The target is a UBP-type zinc finger domain-containing protein from Actinomycetes.

Target sequence: MAAAVSPNGSAPRCDHLDGLSPVPPRSDGCHSCQELGAGWVALLVCESCGWVACSDDSPNQHAKAHYEETDHPIARALEQGTRPRWCYVHRRPV

Starting antibody Fv, with its heavy chain (HC) and light chain (LC) each numbered sequentially: VH: EVQLVQSGAEVKKPGESLKISCKGSGYIFTDSAIGWVRQMPGEGLEWLGIIHPRRLEIKYSPSFQGQVTISVDKSINTAYLHWSSLKASDTAMYFCARRAELYDSRGFPVFAYDPWGQGTLVTVSS VL: EIQMTQSPSTLSASVGDRVTITCRASQSVSDVLAWYQQKPGKAPKLLIYKASYLLSGVPSRFSASGSGTEFTLTISGLQPDDFATYYCQQLYQAPFAFGQGTKVEIK

Computed backbone of the complex, before any changes:
């Protein structure tokens, strides 16, 4: 989740944000990594169900795996609130 | 009731292959990791490794890396521990165990093994 | 790797005694520690998870505490069913090491 919206432009609208309601995180670390006793670089929270998973630059990439299994398209960083968010369908920050 | 049922005792000779099994029931097999634990005669418990059936993610204890293979067959809810060439030092009781489905007061997962399989005794002798 | 050291290795006790078993980690495992009871020829049974929480159905004479590197399991009023071997396990970081075990024997 390295990309950010430029102050001189805006990303195209992402309709996968429509109908989302806030969901609390379901763990305080990457659930799958914790079960394996593994580490992560950063944590994302699935905006559909609250699943907490390690970022795409982590060794295990559990957030990407969660999208692949559930089709839940939007994730946010666990720390620092909700921005930027990531859409796995559009493959960009939203 | 959640259960892990292991295959029966084995008597083998050095150099033979062996695959022992651990069948899970009473829960969604792909939701929880299965760990394997060795107990040599008269000794304590040694963690061998763990597999999560959903993505087939495996971690081995460094002491056992390359000596055994952990796998699953999701279609029959079964985990396996496999030796391609047994040694006499592999003589031990082998347990499988599931990551317990327990949660703390925040609703966050806790990590412990429950239940355990009944164990499989493997005897390797000339 | 995180090493887990239990003490004592063997403990002789009588019915009714209070016994305490200690588990020490070589580095912090936070509260991600479990205690198990094992009787000869049987699989281990989970007693305590998250360092101090009793699994449902475990008698209240069992208690446990600790965090970081020092953990204890206490049996208050030892019963005949409690003569067994006890193990701690850290599940904080793989490999998920066990302590060496503490055998509680009849005095």
């Amino acid at each position: 989740m390295a990309a950010a919206v430029s102050p001189n432009g805006s990303a195209p609208r992402c309709d996968h944000l429509d109908g989302l309601s806030p969901v609390p995180p379901r763990s305080d670390g990457c659930h799958s990594c914790q079960e394996l006793g593994a580490g992560w670089v950063a944590l994302l929270v699935c905006e559909s169900c609250g699943w907490v998973a390690c970022s795409d630059d982590s060794p295990n990439q559990h957030a990407k795996a969660h999208y692949e299994e559930t089709d839940h398209p939007i994730a946010r960083a666990l720390e620092q609130g909700t921005r930027p968010r990531w859409c796995y369908v559009h493959r960009r920050p939203v | 009731e959640v259960q892990l049922v292991q295959s029966g005792a084995e008597v083998k000779k050095p150099g033979e292959s062996l695959k022992i099994s651990c069948k899970g029931s009473g829960y969604i097999f792909t939701d929880s990791a299965i760990g394997w634990v060795r107990q040599m005669p008269g000794e304590g418990l040694e963690w061998l490794g763990i597999i999560h059936p959903r993505r087939l993610e495996i971690k081995y204890s460094p002491s056992f890396q390359g000596q055994v293979t952990i796998s699953v067959d999701k279609s029959i809810n079964t985990a396996y521990l496999h030796w391609s060439s047994l040694k006499a030092s592999d003589t031990a009781m082998y347990f499988c165990a599931r990551r317990a489905e327990l949660y703390d007061s925040r609703g966050f997962p806790v990590f412990a093994y429950d239940p355990w399989g009944q164990g499989t005794l493997v005897t390797v002798s000339s | 790797e995180i090493q887990m050291t239990q003490s004592p290795s063997t403990l002789s006790a009588s019915v009714g005694d209070r016994v305490t078993i200690t588990c020490r980690a070589s580095q912090s495992v936070s509260d991600v520690l479990a205690w198990y009871q094992q009787k000869p020829g049987k699989a281990p049974k989970l007693l305590i998870y998250k360092a101090s929480y009793l699994l449902s159905g475990v008698p209240s004479r069992f208690s446990a505490s600790g965090s970081g590197t020092e953990f204890t399991l206490t049996i208050s009023g030892l019963q005949p069913d409690d003569f067994a071997t006890y193990y701690c396990q850290q599940l904080y970081q793989a490999p998920f090491a066990f302590g060496q075990g503490t055998k509680v024997e009849i005095k």

All structures and binding effects described here are computed, and none has been measured.

The first mutant carries HC I50V in CDR-H2, where the isoleucine only grazes E35 and L36 in a helix of the target. The swap is predicted to strengthen binding. Valine settles against target L36, and since it keeps the branched, nonpolar shape while being one carbon shorter, it probably fits beside that leucine more easily. This mutant becomes the parent, the design on which further swaps are made.

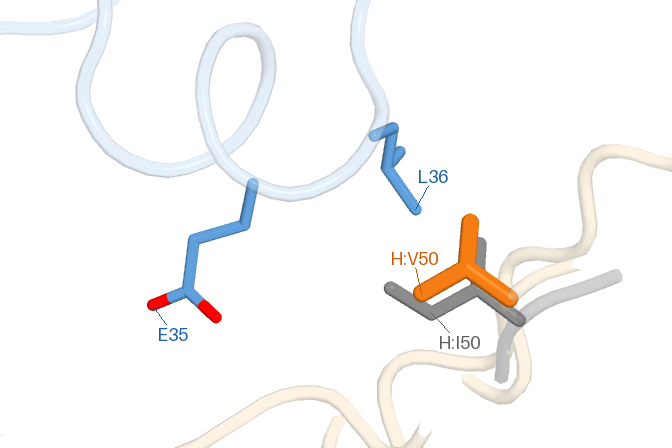
HC I50V beside target E35 and L36, with the old side chain in gray, the new one in orange and target residues in blue. Dashes in these pictures mark polar contacts in a single prediction; the text counts only contacts that most of the models share.

The next mutant combines HC R54K + HC F108L + LC F96Y. In the parent, HC R54 forms a salt bridge with target E69, HC F108 lies along the target's R26–D28 loop, and LC F96 rests on target E35, L36 and G37. In this model, the combination appears to leave the binder far worse at binding. No reliable bound arrangement emerges. Each swap looks conservative, but together they alter three separate contact patches, and the loss cannot be assigned to any one of them.

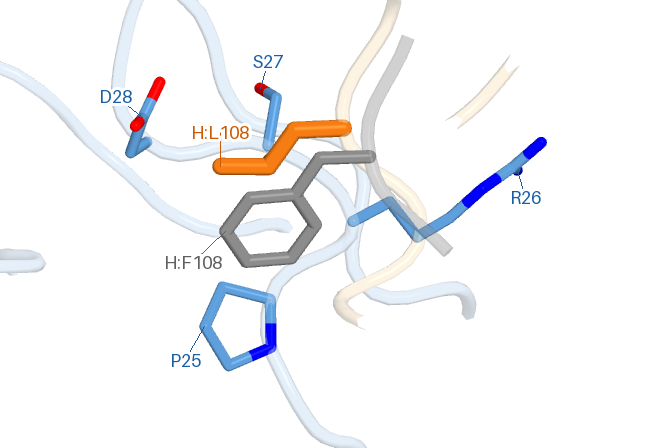
HC F108L, overlaid on the parent's pose, with target P25, R26, S27 and D28.

LC Q93R replaces a CDR-L3 glutamine that brushes target G37. Predicted binding is flat against the parent, and the swap is set aside. The arginine extends along target G37, A38 and G39 but touches them only lightly, and these small, uncharged residues offer it no salt bridge.

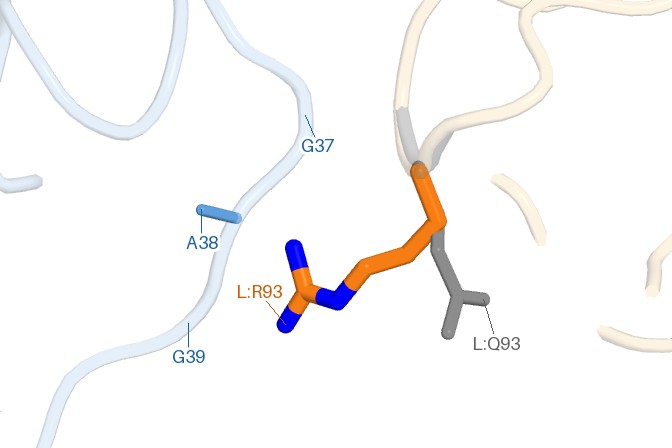
LC Q93R with target G37, A38 and G39.

HC P109V changes a CDR-H3 proline that sits against target S27 and H31. Carrying this swap, the binder is expected to bind far worse than the parent, and the model cannot place it on the target with confidence. Valine is similar in size but lacks the ring that restrains the backbone, so loop shape may matter here as much as nonpolar surface.

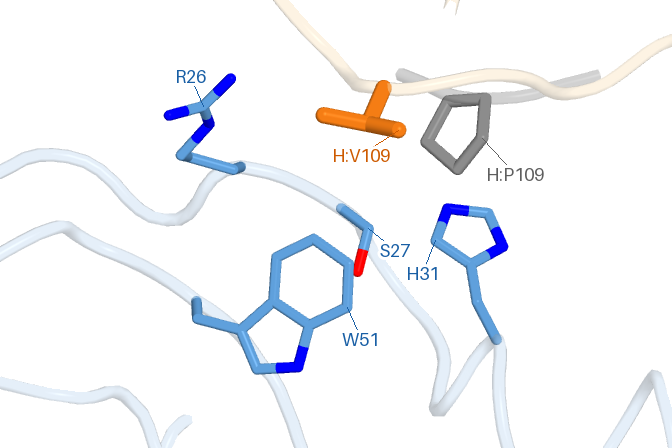
HC P109V with target R26, S27, H31 and W51.

HC S32G removes a CDR-H1 side chain that has only a glancing contact with target E35. Computed binding strength seems level with the parent's. Glycine stays just as peripheral, which suggests that the serine hydroxyl contributes little. The parent keeps its serine.

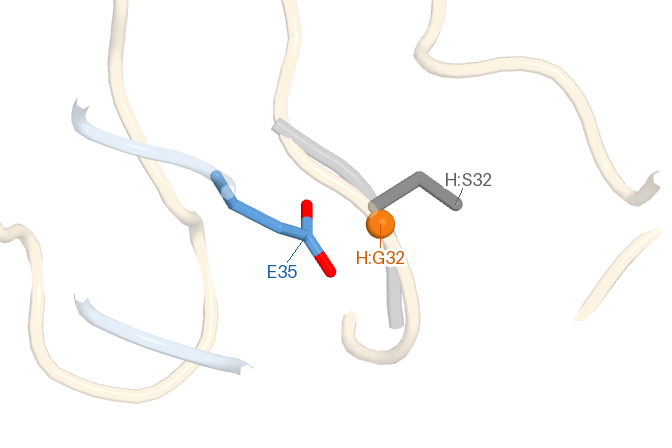
HC S32G near target E35.

HC P109K returns to the proline lying on target S27 and H31. The swap is predicted to weaken binding greatly, and no dependable complex is found. Like valine, lysine gives up the ring. It also brings a long, charged chain into a place that may suit only a compact residue.

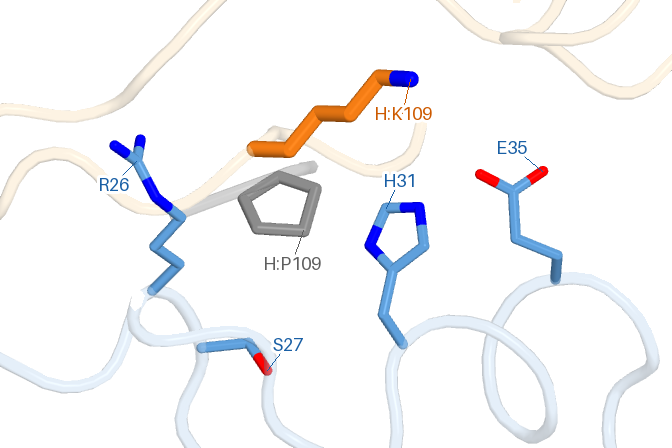
HC P109K with target R26, S27, H31 and E35.

HC S32A + HC F108R + HC F111W alters the serine at the edge of target E35, the phenylalanine on target R26–D28, and the CDR-H3 phenylalanine covering target H31, Q34 and E35. The modelled binder appears much worse at binding, with no trustworthy placement on the target. Since HC position 32 tolerates glycine, the phenylalanine swaps are the likelier causes: one trades a flat ring for a flexible charge, and the other enlarges a ring pressed against the helix. Their effects cannot be separated.

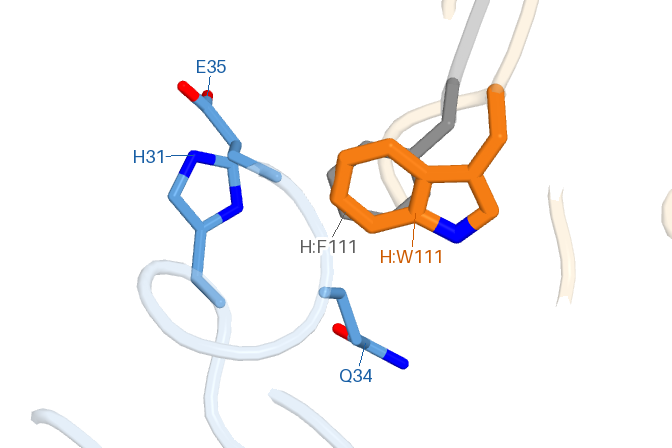
HC F111W with target H31, Q34 and E35.

HC R55G strips away a CDR-H2 arginine that lies against target A65 and pairs with target E69. Predicted binding falls far below the parent's. Glycine makes no lasting contact, and the backbone hydrogen bond from HC A33 to target E35 disappears too. The arginine therefore seems to help seat the neighboring loops, although glycine's added flexibility could also disturb them.

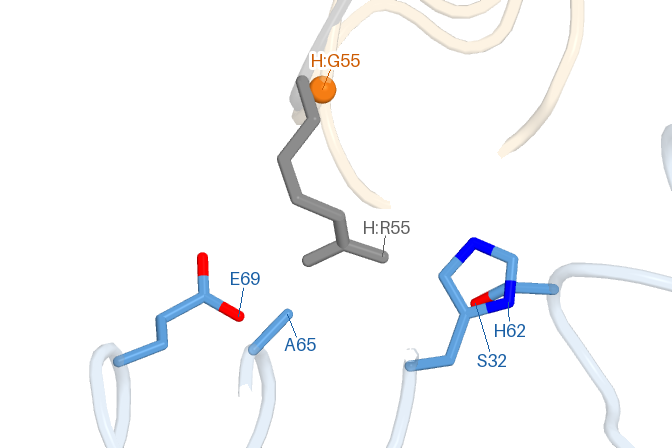
HC R55G with target S32, H62, A65 and E69.

LC Y92V replaces a CDR-L3 tyrosine that just reaches target G37. With this swap, the binder is expected to bind like the parent, which stays as it is. Valine's contact is equally faint, so the large ring apparently does little for recognition.

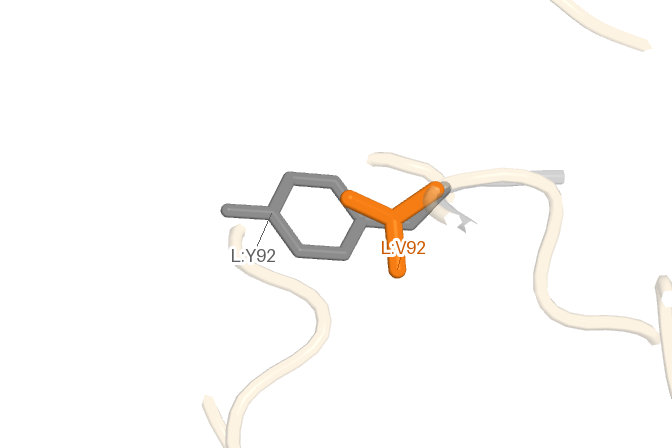
LC Y92V, with no target residue near enough to be drawn.

LC F96R changes the ring that rests on target E35, L36 and G37, where the helix gives way to a loop. Modelled binding strength seems level with the parent's, and the swap is not kept. Arginine hydrogen-bonds to the backbone of target Q34 and E35, while HC F111 loses touch with target H31. Exposed carbonyls at the end of a helix are good partners for arginine, but here the polar gain appears only to offset the lost packing.

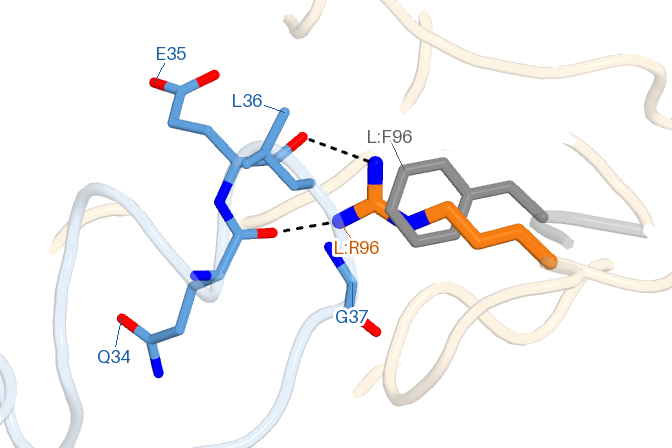
LC F96R with target Q34, E35, L36 and G37.

HC S32E + HC A33K + LC Y92F changes two marginal residues, HC S32 near target E35 and LC Y92 near target G37, along with HC A33, which lies against target E35 and hydrogen-bonds to it through its backbone. The combination is predicted to weaken binding severely, and no convincing complex results. A lysine might seem a natural partner for the glutamate, but it may not fit where alanine approaches so closely. The new HC glutamate could also repel target E35, and neither explanation is tested alone.

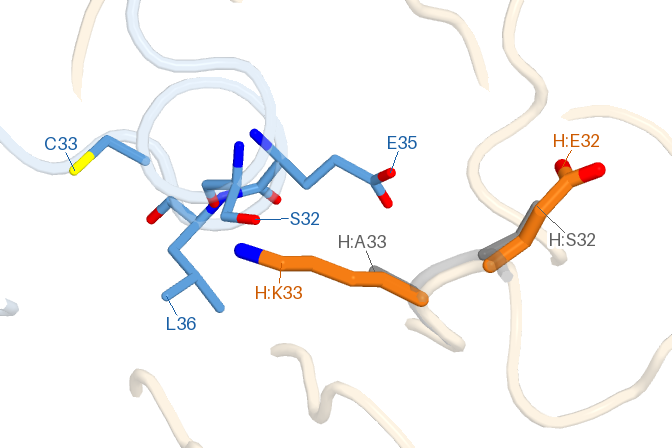
HC A33K + HC S32E, overlaid on the parent's pose, with target S32, C33, E35 and L36.

In LC V32T + LC L91D + LC Q93R, the original valine in CDR-L1 has no persistent target contact, while the CDR-L3 leucine and glutamine skim target Q34 and G37, respectively. In this model, the three swaps appear to leave the binder better at binding, and all pass into the new parent. LC R93 now leans on target A38, whereas LC T32 remains out of contact and LC D91 stays at the fringe of target Q34.

Much of the change appears in the heavy chain. HC E101 gains a hydrogen bond and packing with target H31, and HC R99 exchanges its salt bridge to target E35 for a hydrogen bond to that residue's backbone. HC H52 and HC R54 cease to press against target E35 and E69, respectively. The light-chain swaps may act indirectly, by adjusting how CDR-H3 sits. LC Q93R is neutral alone, so the gain seems to require at least one of its companions.

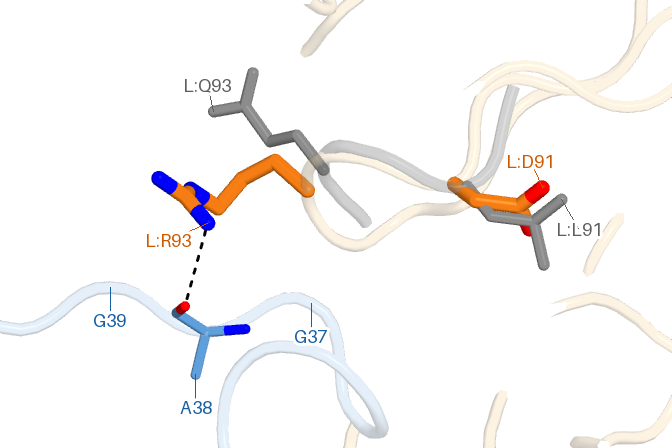
LC Q93R + LC L91D with target G37, A38 and G39.

HC F111S shrinks the residue covering target H31, Q34 and E35. Predicted binding is down against the parent. Serine hydrogen-bonds to target E35, HC R99 regains its salt bridge there, and LC F96 moves against the same residue. However, HC A33 loses its hold on that glutamate and HC H52 loses a hydrogen bond to it. The ring probably supplies a broad surface and helps position the glutamate, services that a small hydroxyl cannot replace.

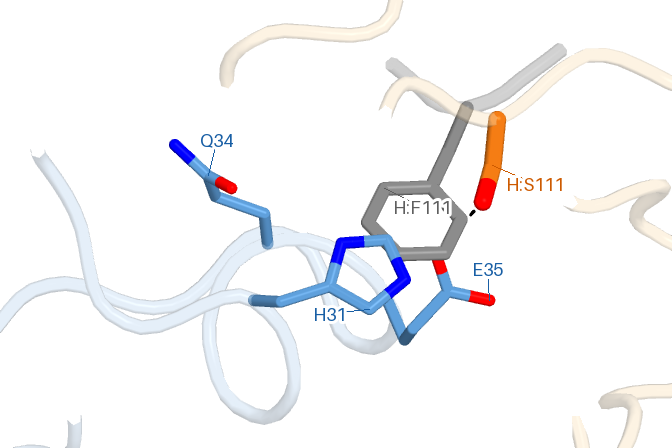
HC F111S with target H31, Q34 and E35.

HC E101Y replaces the CDR-H3 glutamate that touches and hydrogen-bonds to target H31. Carrying the tyrosine, the binder is expected to bind far worse than the parent. The ring still lies against the histidine, but the hydrogen bond is gone, and a new bond from HC R99 to the backbone of target Q34 does not compensate. This histidine seems to favor a well-placed carboxylate over additional aromatic surface.

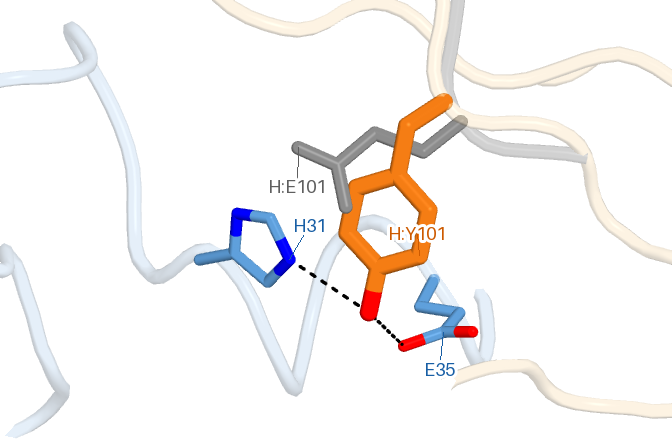
HC E101Y with target H31 and E35.

HC R55K + HC F108W + LC D91S changes the arginine that now rests on target H62, the phenylalanine along target R26–D28, and the aspartate bordering target Q34. Computed binding strength seems much lower than the parent's. Lysine contacts target A65 instead, serine remains marginal, and tryptophan keeps the loop contacts while adding a hydrogen bond to the backbone of target P25. HC H52 packing and the HC R99 salt bridge return at target E35, but the HC R99 bond to its backbone and the HC E101 contacts with target H31 vanish. This largely reverses the rearrangement seen with the light-chain swaps, which may explain the loss, though no single swap can be blamed.

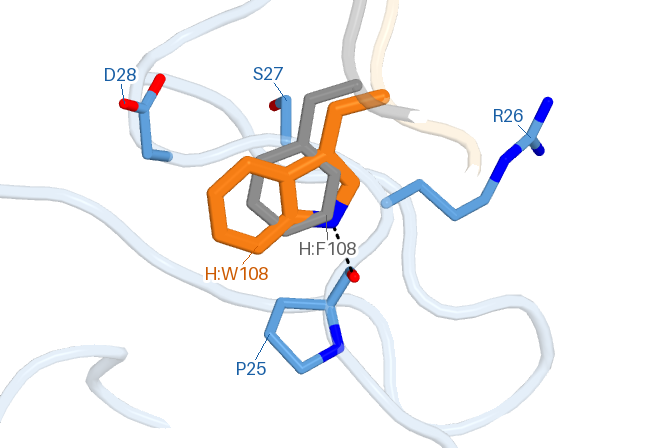
HC F108W with target P25, R26, S27 and D28.

HC S32R puts a positive charge in place of the serine at the margin of target E35. The swap is predicted to leave binding unchanged and is not retained. Arginine does form a salt bridge with the glutamate, but the cost of ordering and desolvating a long side chain may cancel the benefit. As with glycine, the position seems to matter little.

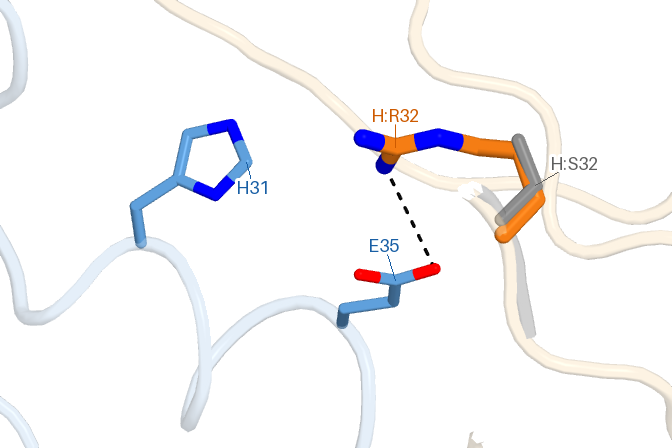
HC S32R with target H31 and E35.

HC P109G removes the ring that contacts target S27 and H31. In this model, the swap appears to leave the binder worse at binding. Glycine makes a backbone-to-backbone hydrogen bond with target R26, and HC R99 gains a bond to the backbone of target Q34, but the proline's packing is lost. The drop is milder than those predicted for valine and lysine on the earlier parent. Glycine may avoid crowding the site, yet none of the three reproduces proline's compact, rigid shape.

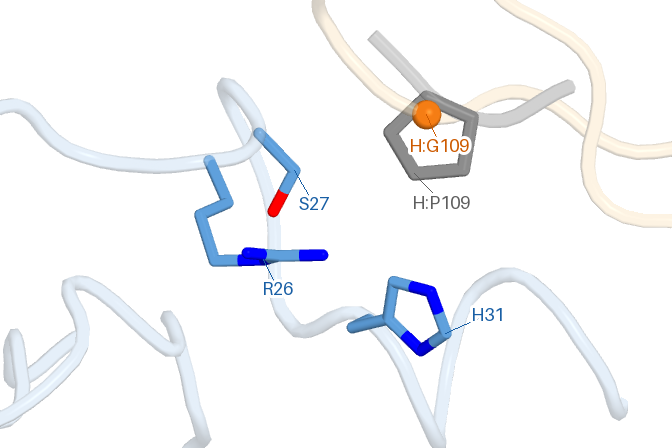
HC P109G with target R26, S27 and H31.

The best design overall carries HC I50V + LC V32T + LC L91D + LC Q93R. It is predicted to bind far better than the starting antibody, with a confidently modelled interface.

Final sequence: VH: EVQLVQSGAEVKKPGESLKISCKGSGYIFTDSAIGWVRQMPGEGLEWLGVIHPRRLEIKYSPSFQGQVTISVDKSINTAYLHWSSLKASDTAMYFCARRAELYDSRGFPVFAYDPWGQGTLVTVSS VL: EIQMTQSPSTLSASVGDRVTITCRASQSVSDTLAWYQQKPGKAPKLLIYKASYLLSGVPSRFSASGSGTEFTLTISGLQPDDFATYYCQQDYRAPFAFGQGTKVEIK

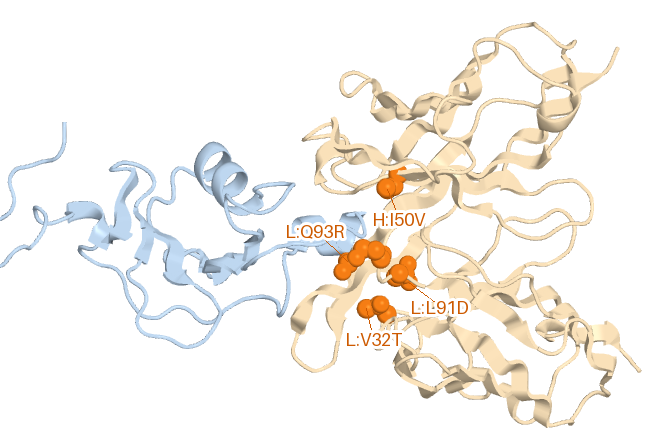
The whole final complex, with the target in pale blue, the binder in pale orange and side chains that differ from the start as orange spheres.

The predictions favor a binder that closely surrounds the target's H31–L36 helix. Target E35 is the hub, held by a small HC A33 and by hydrogen bonds from HC H52 and HC R99. Phenylalanine at HC 111 covers the helix, glutamate at HC 101 hydrogen-bonds to target H31, and valine at HC 50 fits against target L36.

On one flank, the target's R26–D28 loop is met by proline at HC 109, phenylalanine at HC 108 and a salt bridge from HC R106 to target D28. Every mutant altering HC 108 is predicted to bind worse, though that position is never changed alone. On the other flank, arginine is favored over glycine at HC 55, which joins HC E57 at target H62. Target G37 and A38 receive a backbone hydrogen bond from LC A94 and packing from LC F96, LC R93 and HC K59. The predictions favor keeping LC T32, D91 and R93 as a set, while HC 32, LC 92 and LC 96 each tolerate the single swaps tried.

The changes to avoid, on these predictions, are replacing HC P109, removing the HC R55 side chain, shrinking HC F111 to serine and trading HC E101 for tyrosine, with bulk at HC 33 also suspect. An extra salt bridge or hydrogen bond is not enough to improve predicted binding here, especially when it comes at the cost of close packing or the hold on target H31.